Scientist: An arginine sits among the hydrophobic helical residues of this site on the Serratia fonticola tail assembly chaperone. The target sequence is: MSDTTEGDLEKLLSTREIEVGKEKLTIREYSLIDSLALYQVIDPFIEALAEVMKASEMPDVEQVRAVMAEHKERIPELIGRAIDRPAAWVAKLSAADSLILIDWWWVLNRAFFIGAATRKIRATQGNKEK

The starting nanobody, numbered sequentially along its chain, is: QVQLQESGGGLVQPGGSLRLSCAASGRLFNILAMSWFRQAPGKEREFVATAINWGGITFYADSVQGRFTVSRDNAKNTVYLQMNSLKPEDTAVYYCAILLLDEDVEKKLYWGQGTQVTVSS

Co-folded model of the target and the binder:
């Protein structure tokens, strides 16, 4: 049991319990192991996000959802890793049941995705502007 | 390099209302969440409410659900806490917190100095 610390809000936003359909799920922020496990799958999504972010440093809800739609085949695996469920389980959810899951998955993991996309943008801009 | 300034605390009778404000200033690159915590005498700091910079999502502690409302003014980088139906148990110092990504894309957490709320007859 820890006292109040600098990481209180970060700790609060590292997991989230939600209900989806009839099941209770725990959504996690990606660990190091999660990020390594997703390494090959994640890059096309990060590239697409980086393209959106070139015009705006912080993508809005509609921009992110459009990128997810363009990469719909990958999204179930990305979400499944955060909830310890197979991609196939995620892919079978109704649209209605998936809304809260998709939003909280993004909320908990957007720093990871935005950070990765930002680093790609900066690597490209540094090369071009020199 | 980020400063948070809370205001709106004070003394109120049970059943009354108060509205807290917290204005953020400085180098605010990517705000992820703005939150309220509180600390009562002799107790650990506890979560109260969070406004997430995504889709209007808000989240509350069970003890304040239905009585407190968190909201944001993005143009002013300000978060508010509307506290209704106040109880003596709500007496605490209320702290604002902001979670952001800095220019090195690292998560940083900043705390305000707190504002006292006292609910008493």
């Amino acid at each position: 049991m820890s006292d109040t610390t600098e990481g209180d809000l970060e700790k609060l936003l590292s997991t989230r319990e939600i209900e989806v359909g009839k099941e209770k799920l725990t959504i996690r922020e990606y660990s190091l192991i999660d990020s390594l496990a997703l390494y090959q799958v994640i890059d096309p999504f990060i590239e697409a996000l980086a393209e959106v972010m070139k015009a705006s440093e912080m993508p809005d809800v509609e921009q992110v959802r459009a990128v997810m739609a363009e990469h719909k085949e990958r999204i179930p695996e990305l979400i499944g890793r955060a909830i310890d469920r197979p991609a196939a389980w995620v892919a079978k959810l109704s649209a209605a049941d998936s809304l809260i899951l998709i939003d909280w998955w993004w909320v908990l993991n957007r720093a990871f995705f935005i950070g990765a996309a930002t680093r790609k943008i900066r690597a490209t801009q540094g090369n071009k502007e020199k | 390099q980020v400063q948070l300034q809370e205001s709106g605390g004070g003394l109120v009778q049970p059943g009354g209302s108060l509205r807290l404000s917290c204005a953020a200033s400085g180098r605010l690159f990517n705000i992820l969440a703005m939150s309220w915590f509180r600390q009562a005498p002799g107790k650990e700091r506890e979560f109260v409410a969070t406004a997430i910079n995504w889709g209007g999502i808000t989240f509350y502690a069970d003890s304040v659900q239905g009585r407190f409302t968190v909201s944001r003014d993005n143009a002013k980088n300000t978060v508010y806490l509307q506290m209704n139906s106040l109880k003596p148990e709500d007496t605490a110092v209320y702290y604002c917190a902001i979670l952001l990504l800095d220019e090195d894309v690292e998560k940083k957490l900043y705390w305000g100095q707190g504002t006292q709320v006292t609910v008493s007859s």

Colleague: That arginine is the target's R110. All structures and binding effects here are computed, not measured.

Scientist: Does pairing I52M in CDR2 with K107R in CDR3 weaken or strengthen association?

Colleague: It weakens it greatly, by prediction. M52 keeps the target's V107 but trades W104 for L13. R107 keeps the salt bridge to target E29 but loses A111. New contacts from binder R45 and W111 to target T5 apparently don't compensate.

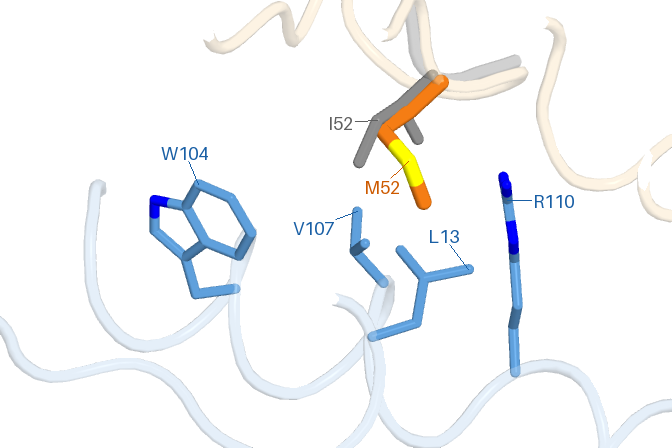
I52M beside target L13, W104, V107 and R110, with the old side chain gray, the new one orange and target residues blue. Here and below, any dashes link polar atoms that lie close in one sampled model; the text goes by what most predictions agree on, which may be fewer bonds.

Scientist: Would K107R alone hurt binding?

Colleague: Yes, it's predicted to hurt, though less than the pair. Arginine holds target E29 and A111 as lysine does, but binder L99 loses target L9 and E10. The bulkier charged group may disturb nearby packing.

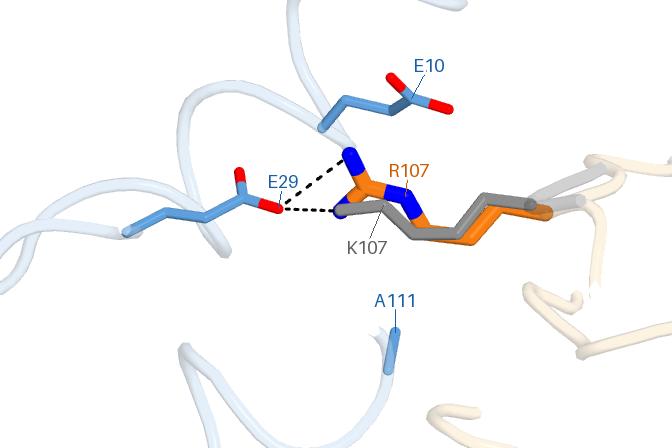
K107R with target E10, E29 and A111.

Scientist: After I57L in CDR2 and L101R in CDR3, does binding go down?

Colleague: Yes, sharply in the predictions, which no longer place the binder reliably. Originally I57 lies against target W104, and L101 against A111 and I114. A charge probably suits that nonpolar patch poorly, but either mutation could be responsible.

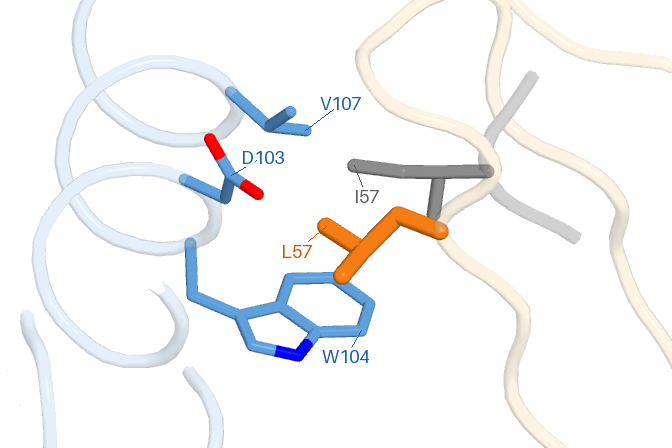
I57L with target D103, W104 and V107.

Scientist: Is binding preserved, improved or reduced following E103Q in CDR3?

Colleague: Preserved, as modelled. Both residues hydrogen-bond to target R122 through the backbone, so the charge seems dispensable. The starting design remains the current lead.

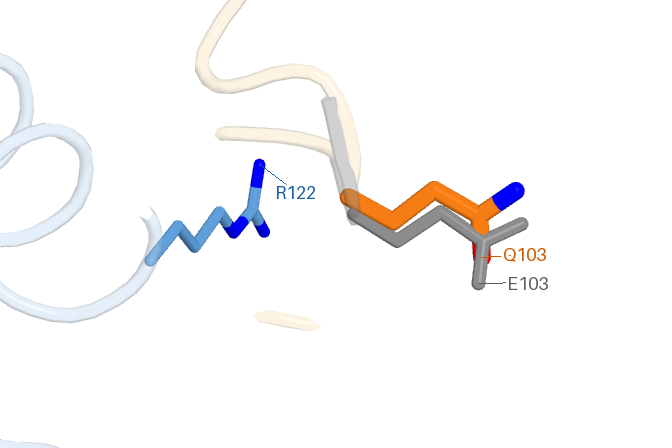
E103Q with target R122.

Scientist: If I introduce W54D in CDR2, does binding go down?

Colleague: Yes, predicted binding drops steeply, with no dependable docked arrangement. The tryptophan nestles against target D60, V61, V64, W106 and V107. A small, charged aspartate presumably cannot cover that largely hydrophobic surface.

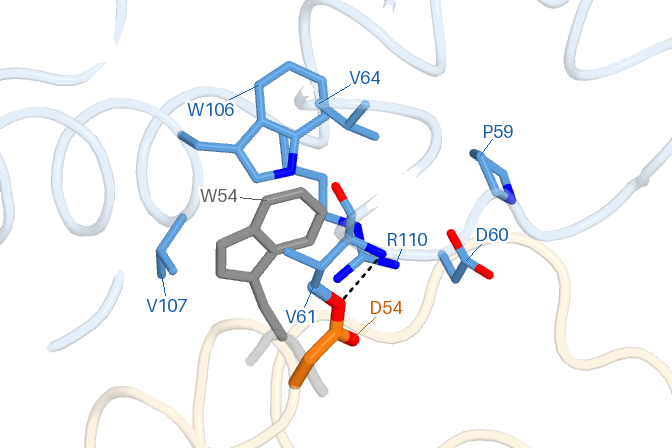
W54D with target D60, V61, V64, W106 and V107.

Scientist: Does A33V in CDR1 disrupt association?

Colleague: Yes, predicted association suffers. Alanine only grazes target L9, L13 and R110, whereas valine presses on both leucines, and binder W54 and I57 gain contact with target D103. Those gains don't explain the loss, though crowding is possible.

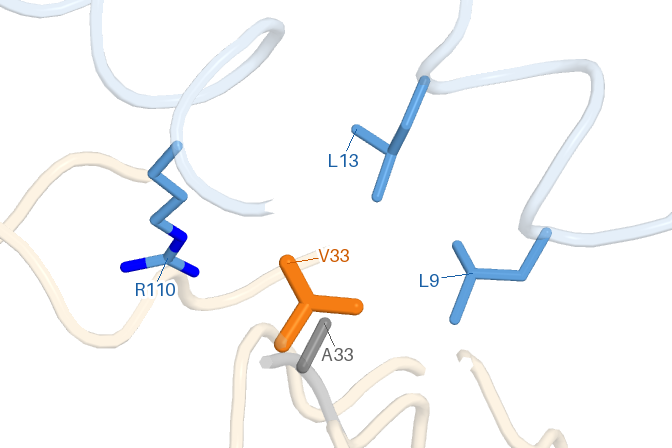
A33V with target L9, L13 and R110.

Scientist: Does L109T in CDR3 weaken or strengthen association?

Colleague: It strengthens it in the model, and this mutant becomes the current lead. Leucine rests on target L9, while threonine just brushes L9 and E10. The contacts offer no clear reason, but a large hydrophobic side chain seems unnecessary here.

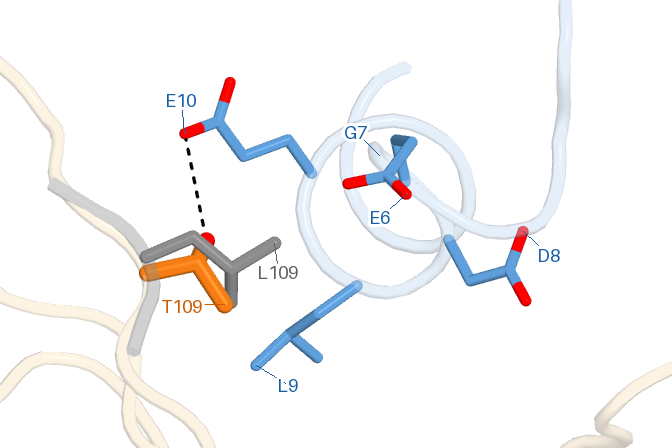
L109T with target G7, D8, L9 and E10.

Scientist: Would adding N30F in CDR1 and V105L in CDR3 hurt?

Colleague: No, it should help, and both join L109T in the current lead. F30 keeps target M58 and adds I114, while L105 keeps G115 and T118 and reaches R119. Binder L32 also gains target A111. Broader nonpolar coverage is a plausible cause, though neither mutation can take sole credit.

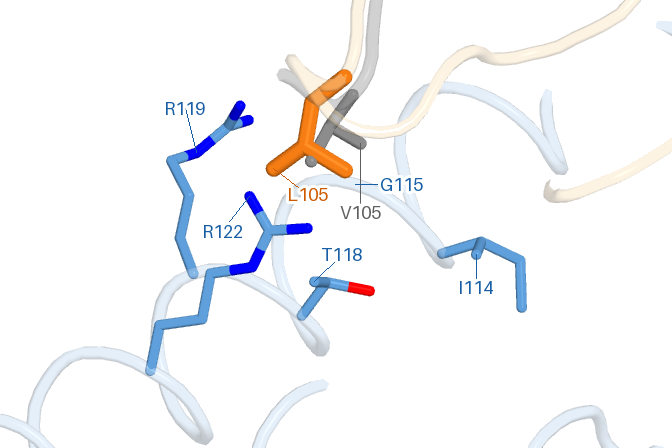
V105L with target I114, G115, T118 and R119.

Scientist: After F59I in CDR2 together with L105H, does binding go down?

Colleague: Yes, it's predicted to fall. I59 retains target R16 and W104 but loses L12 and L13, which the aromatic ring reaches. H105 keeps leucine's partners and adds a hydrogen bond to target R119, while binder L32 loses target A111. The lost packing may outweigh that bond.

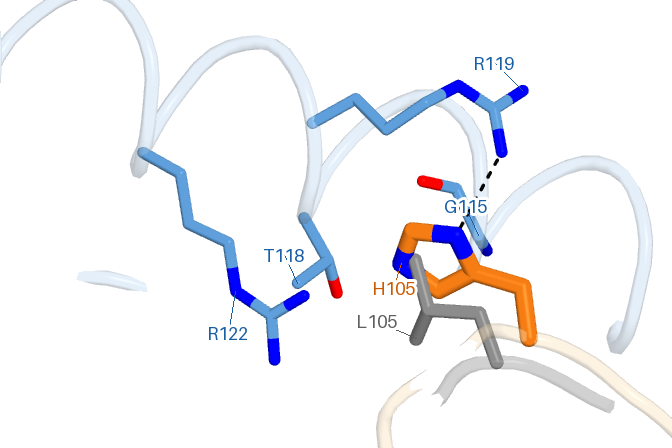
L105H with target G115, T118, R119 and R122.

Scientist: Is binding preserved, improved or reduced following E103D?

Colleague: Preserved, according to the prediction. The backbone hydrogen bond to target R122 survives a shorter side chain. The current lead keeps glutamate.

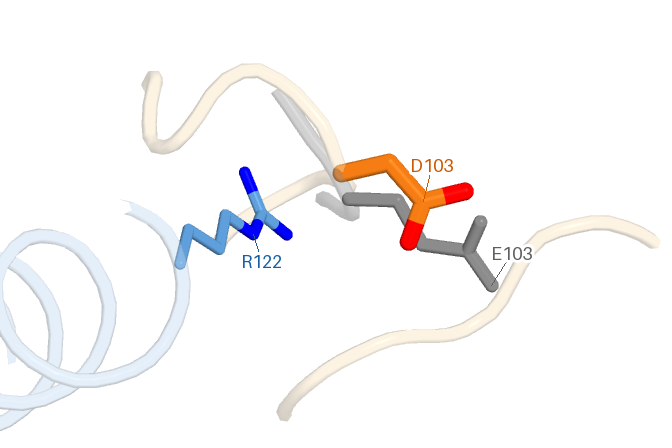
E103D with target R122.

Scientist: If I combine E103D with its CDR3 neighbour D104G, does binding go down?

Colleague: No, it's expected to hold steady. The bond to target R122 persists, and binder position 104 has no lasting contact as aspartate or glycine. Binder L101 loses target A111 at no evident cost. The current lead is unchanged.

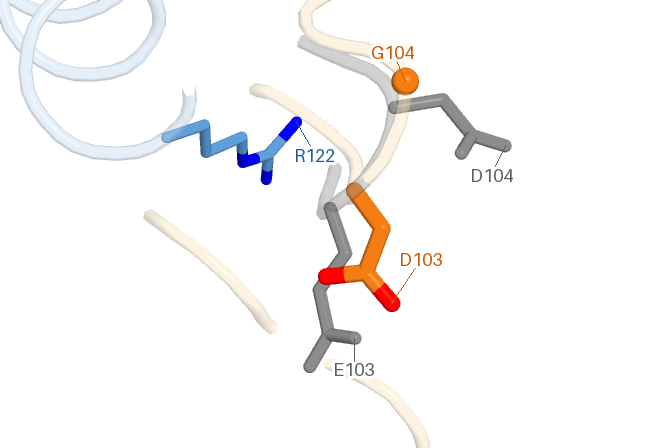
E103D and D104G with target R122.

Scientist: Do F30P and L101Y together disrupt association?

Colleague: Yes, severely, in the model. P30 keeps target M58 but loses I114, and Y101 leaves A111 and I114 for G115. Both thus give up I114. Tyrosine may be too large and proline may constrain CDR1, but their effects can't be separated.

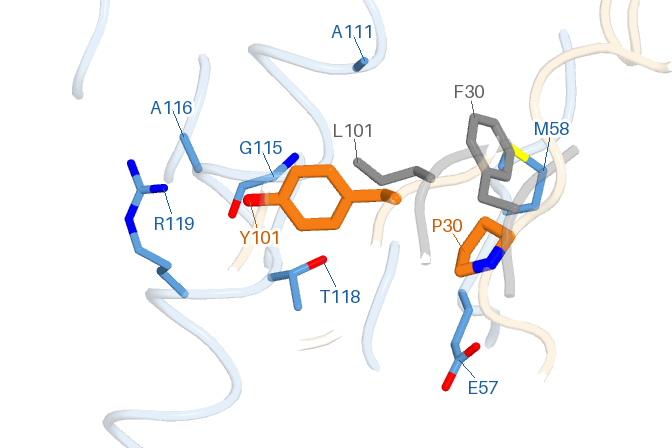
L101Y and F30P with target M58, A111, G115 and T118.

Scientist: Does I98F in CDR3 weaken or strengthen association?

Colleague: Neither, by prediction. Both side chains only skim target L9, so the ring seems to add no useful packing. It isn't kept.

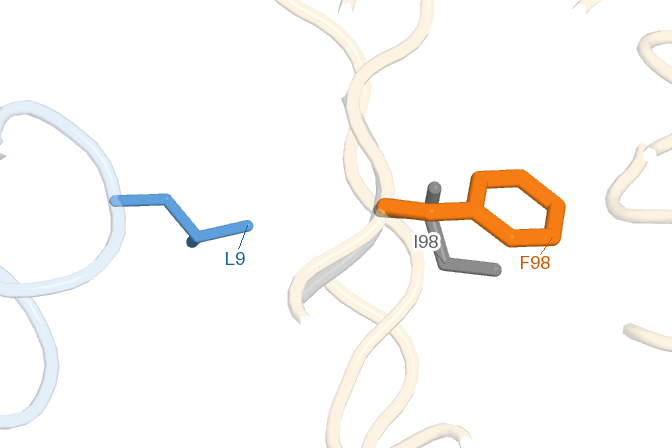
I98F with target L9.

Scientist: Would L105A with T109E hurt?

Colleague: No, likely no real effect on predicted binding, so the current lead stays. A105 retains only target T118, and binder L32 loses target A111. E109 contacts target G7 and L9 and hydrogen-bonds to the backbone of D8, L9 and E10, though it approaches E10's like charge. Binder D104 gains a salt bridge to target R122, and binder W111 meets target D8. Gains and losses may cancel.

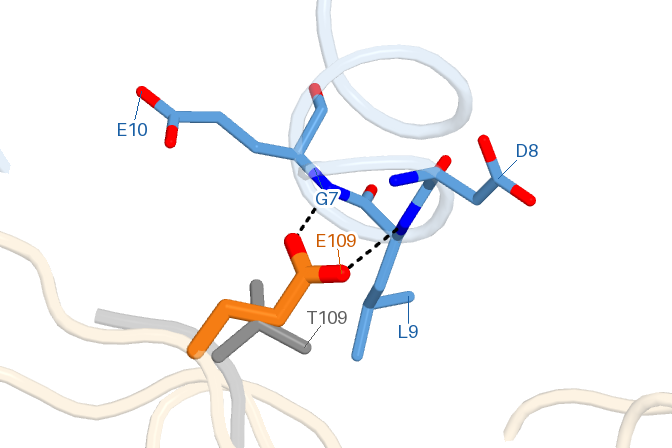
T109E with target G7, D8, L9 and E10.

Scientist: After L101T and L105I, does binding go down?

Colleague: Yes, the computed binding declines. T101 loses target I114 and hardly reaches A111, while I105 keeps G115 and T118 but loses R119. Every mutant replacing binder L101 fares worse, which suggests leucine fits that patch, although each carries a second mutation.

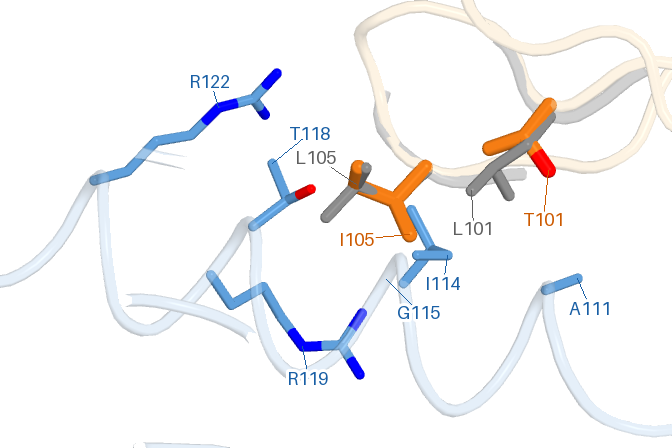
L105I and L101T with target A111, I114, G115, T118 and R119.

Scientist: Is binding preserved, improved or reduced following N53R in CDR2?

Colleague: Preserved, as predicted, and asparagine stays. The backbone hydrogen bond to target R110 remains. The flexible arginine can perhaps keep its charge away from R110's.

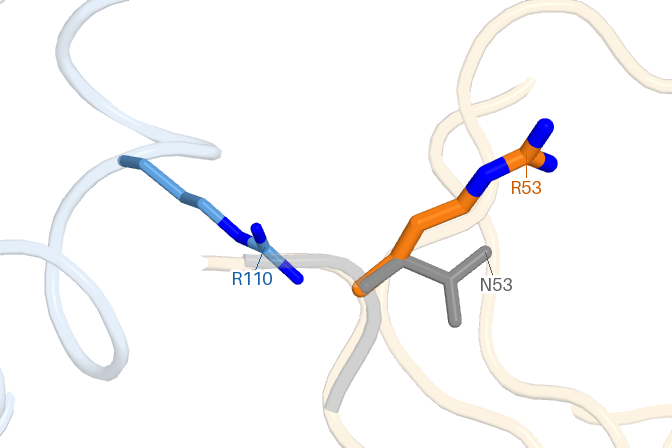
N53R with target R110.

Scientist: If I introduce N53D with D104G, does binding go down?

Colleague: No, predicted binding goes up, and both enter the current lead. D53 forms a salt bridge with target R110 in place of the backbone bond, while G104 still has no stable contact. Binder F29 gains target T118, W54 gains target R65, and I52 shifts from target L13 to W104. Since D104G makes little difference alongside E103D, the salt bridge is the likelier cause, though N53D isn't tested alone.

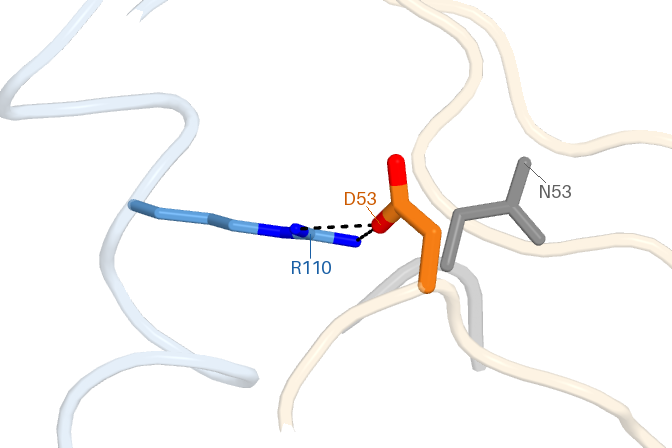
N53D with target R110.

Scientist: Which design is best overall?

Colleague: That last mutant, carrying N30F, N53D, D104G, V105L and L109T. It is predicted to bind far better than the start, with a confidently modelled interface. Its sequence is: QVQLQESGGGLVQPGGSLRLSCAASGRLFFILAMSWFRQAPGKEREFVATAIDWGGITFYADSVQGRFTVSRDNAKNTVYLQMNSLKPEDTAVYYCAILLLDEGLEKKTYWGQGTQVTVSS

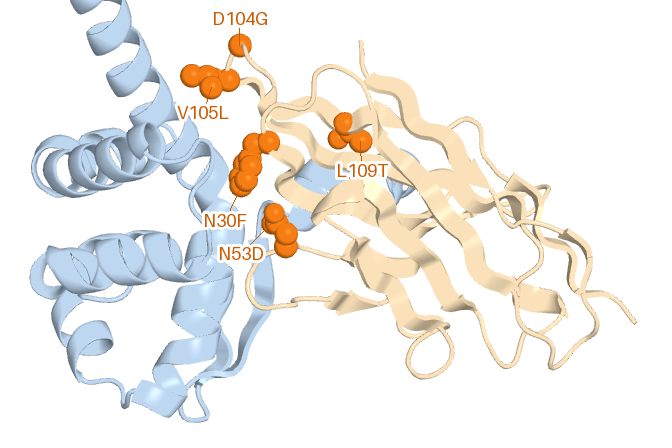
The final complex, with the target pale blue, the binder pale orange and side chains that differ from the start as orange spheres.

Scientist: What does this target want from a binder?

Colleague: The predictions favor broad hydrophobic coverage with a few well-placed charges. In CDR2, they favor binder W54 against target V61, V64, W106 and V107, with I52, I57 and F59 around target W104. In CDR3, they favor L101 on target A111 and I114, and L99 on target L9, which the framework's F37 also covers. Binder F30 on target M58 and L105 on target T118 and R119 are favored as a pair.

For charge, they favor binder D53 opposite target R110, and lysine over arginine at binder 107 opposite target E29. Threonine beats leucine at binder 109, while binder 98, 103 and 104 tolerate the substitutions tried.

The predictions argue against aspartate at binder 54 and valine at 33. Less certainly, because the mutations come in pairs, they also discourage replacing binder I52, F59 or L101.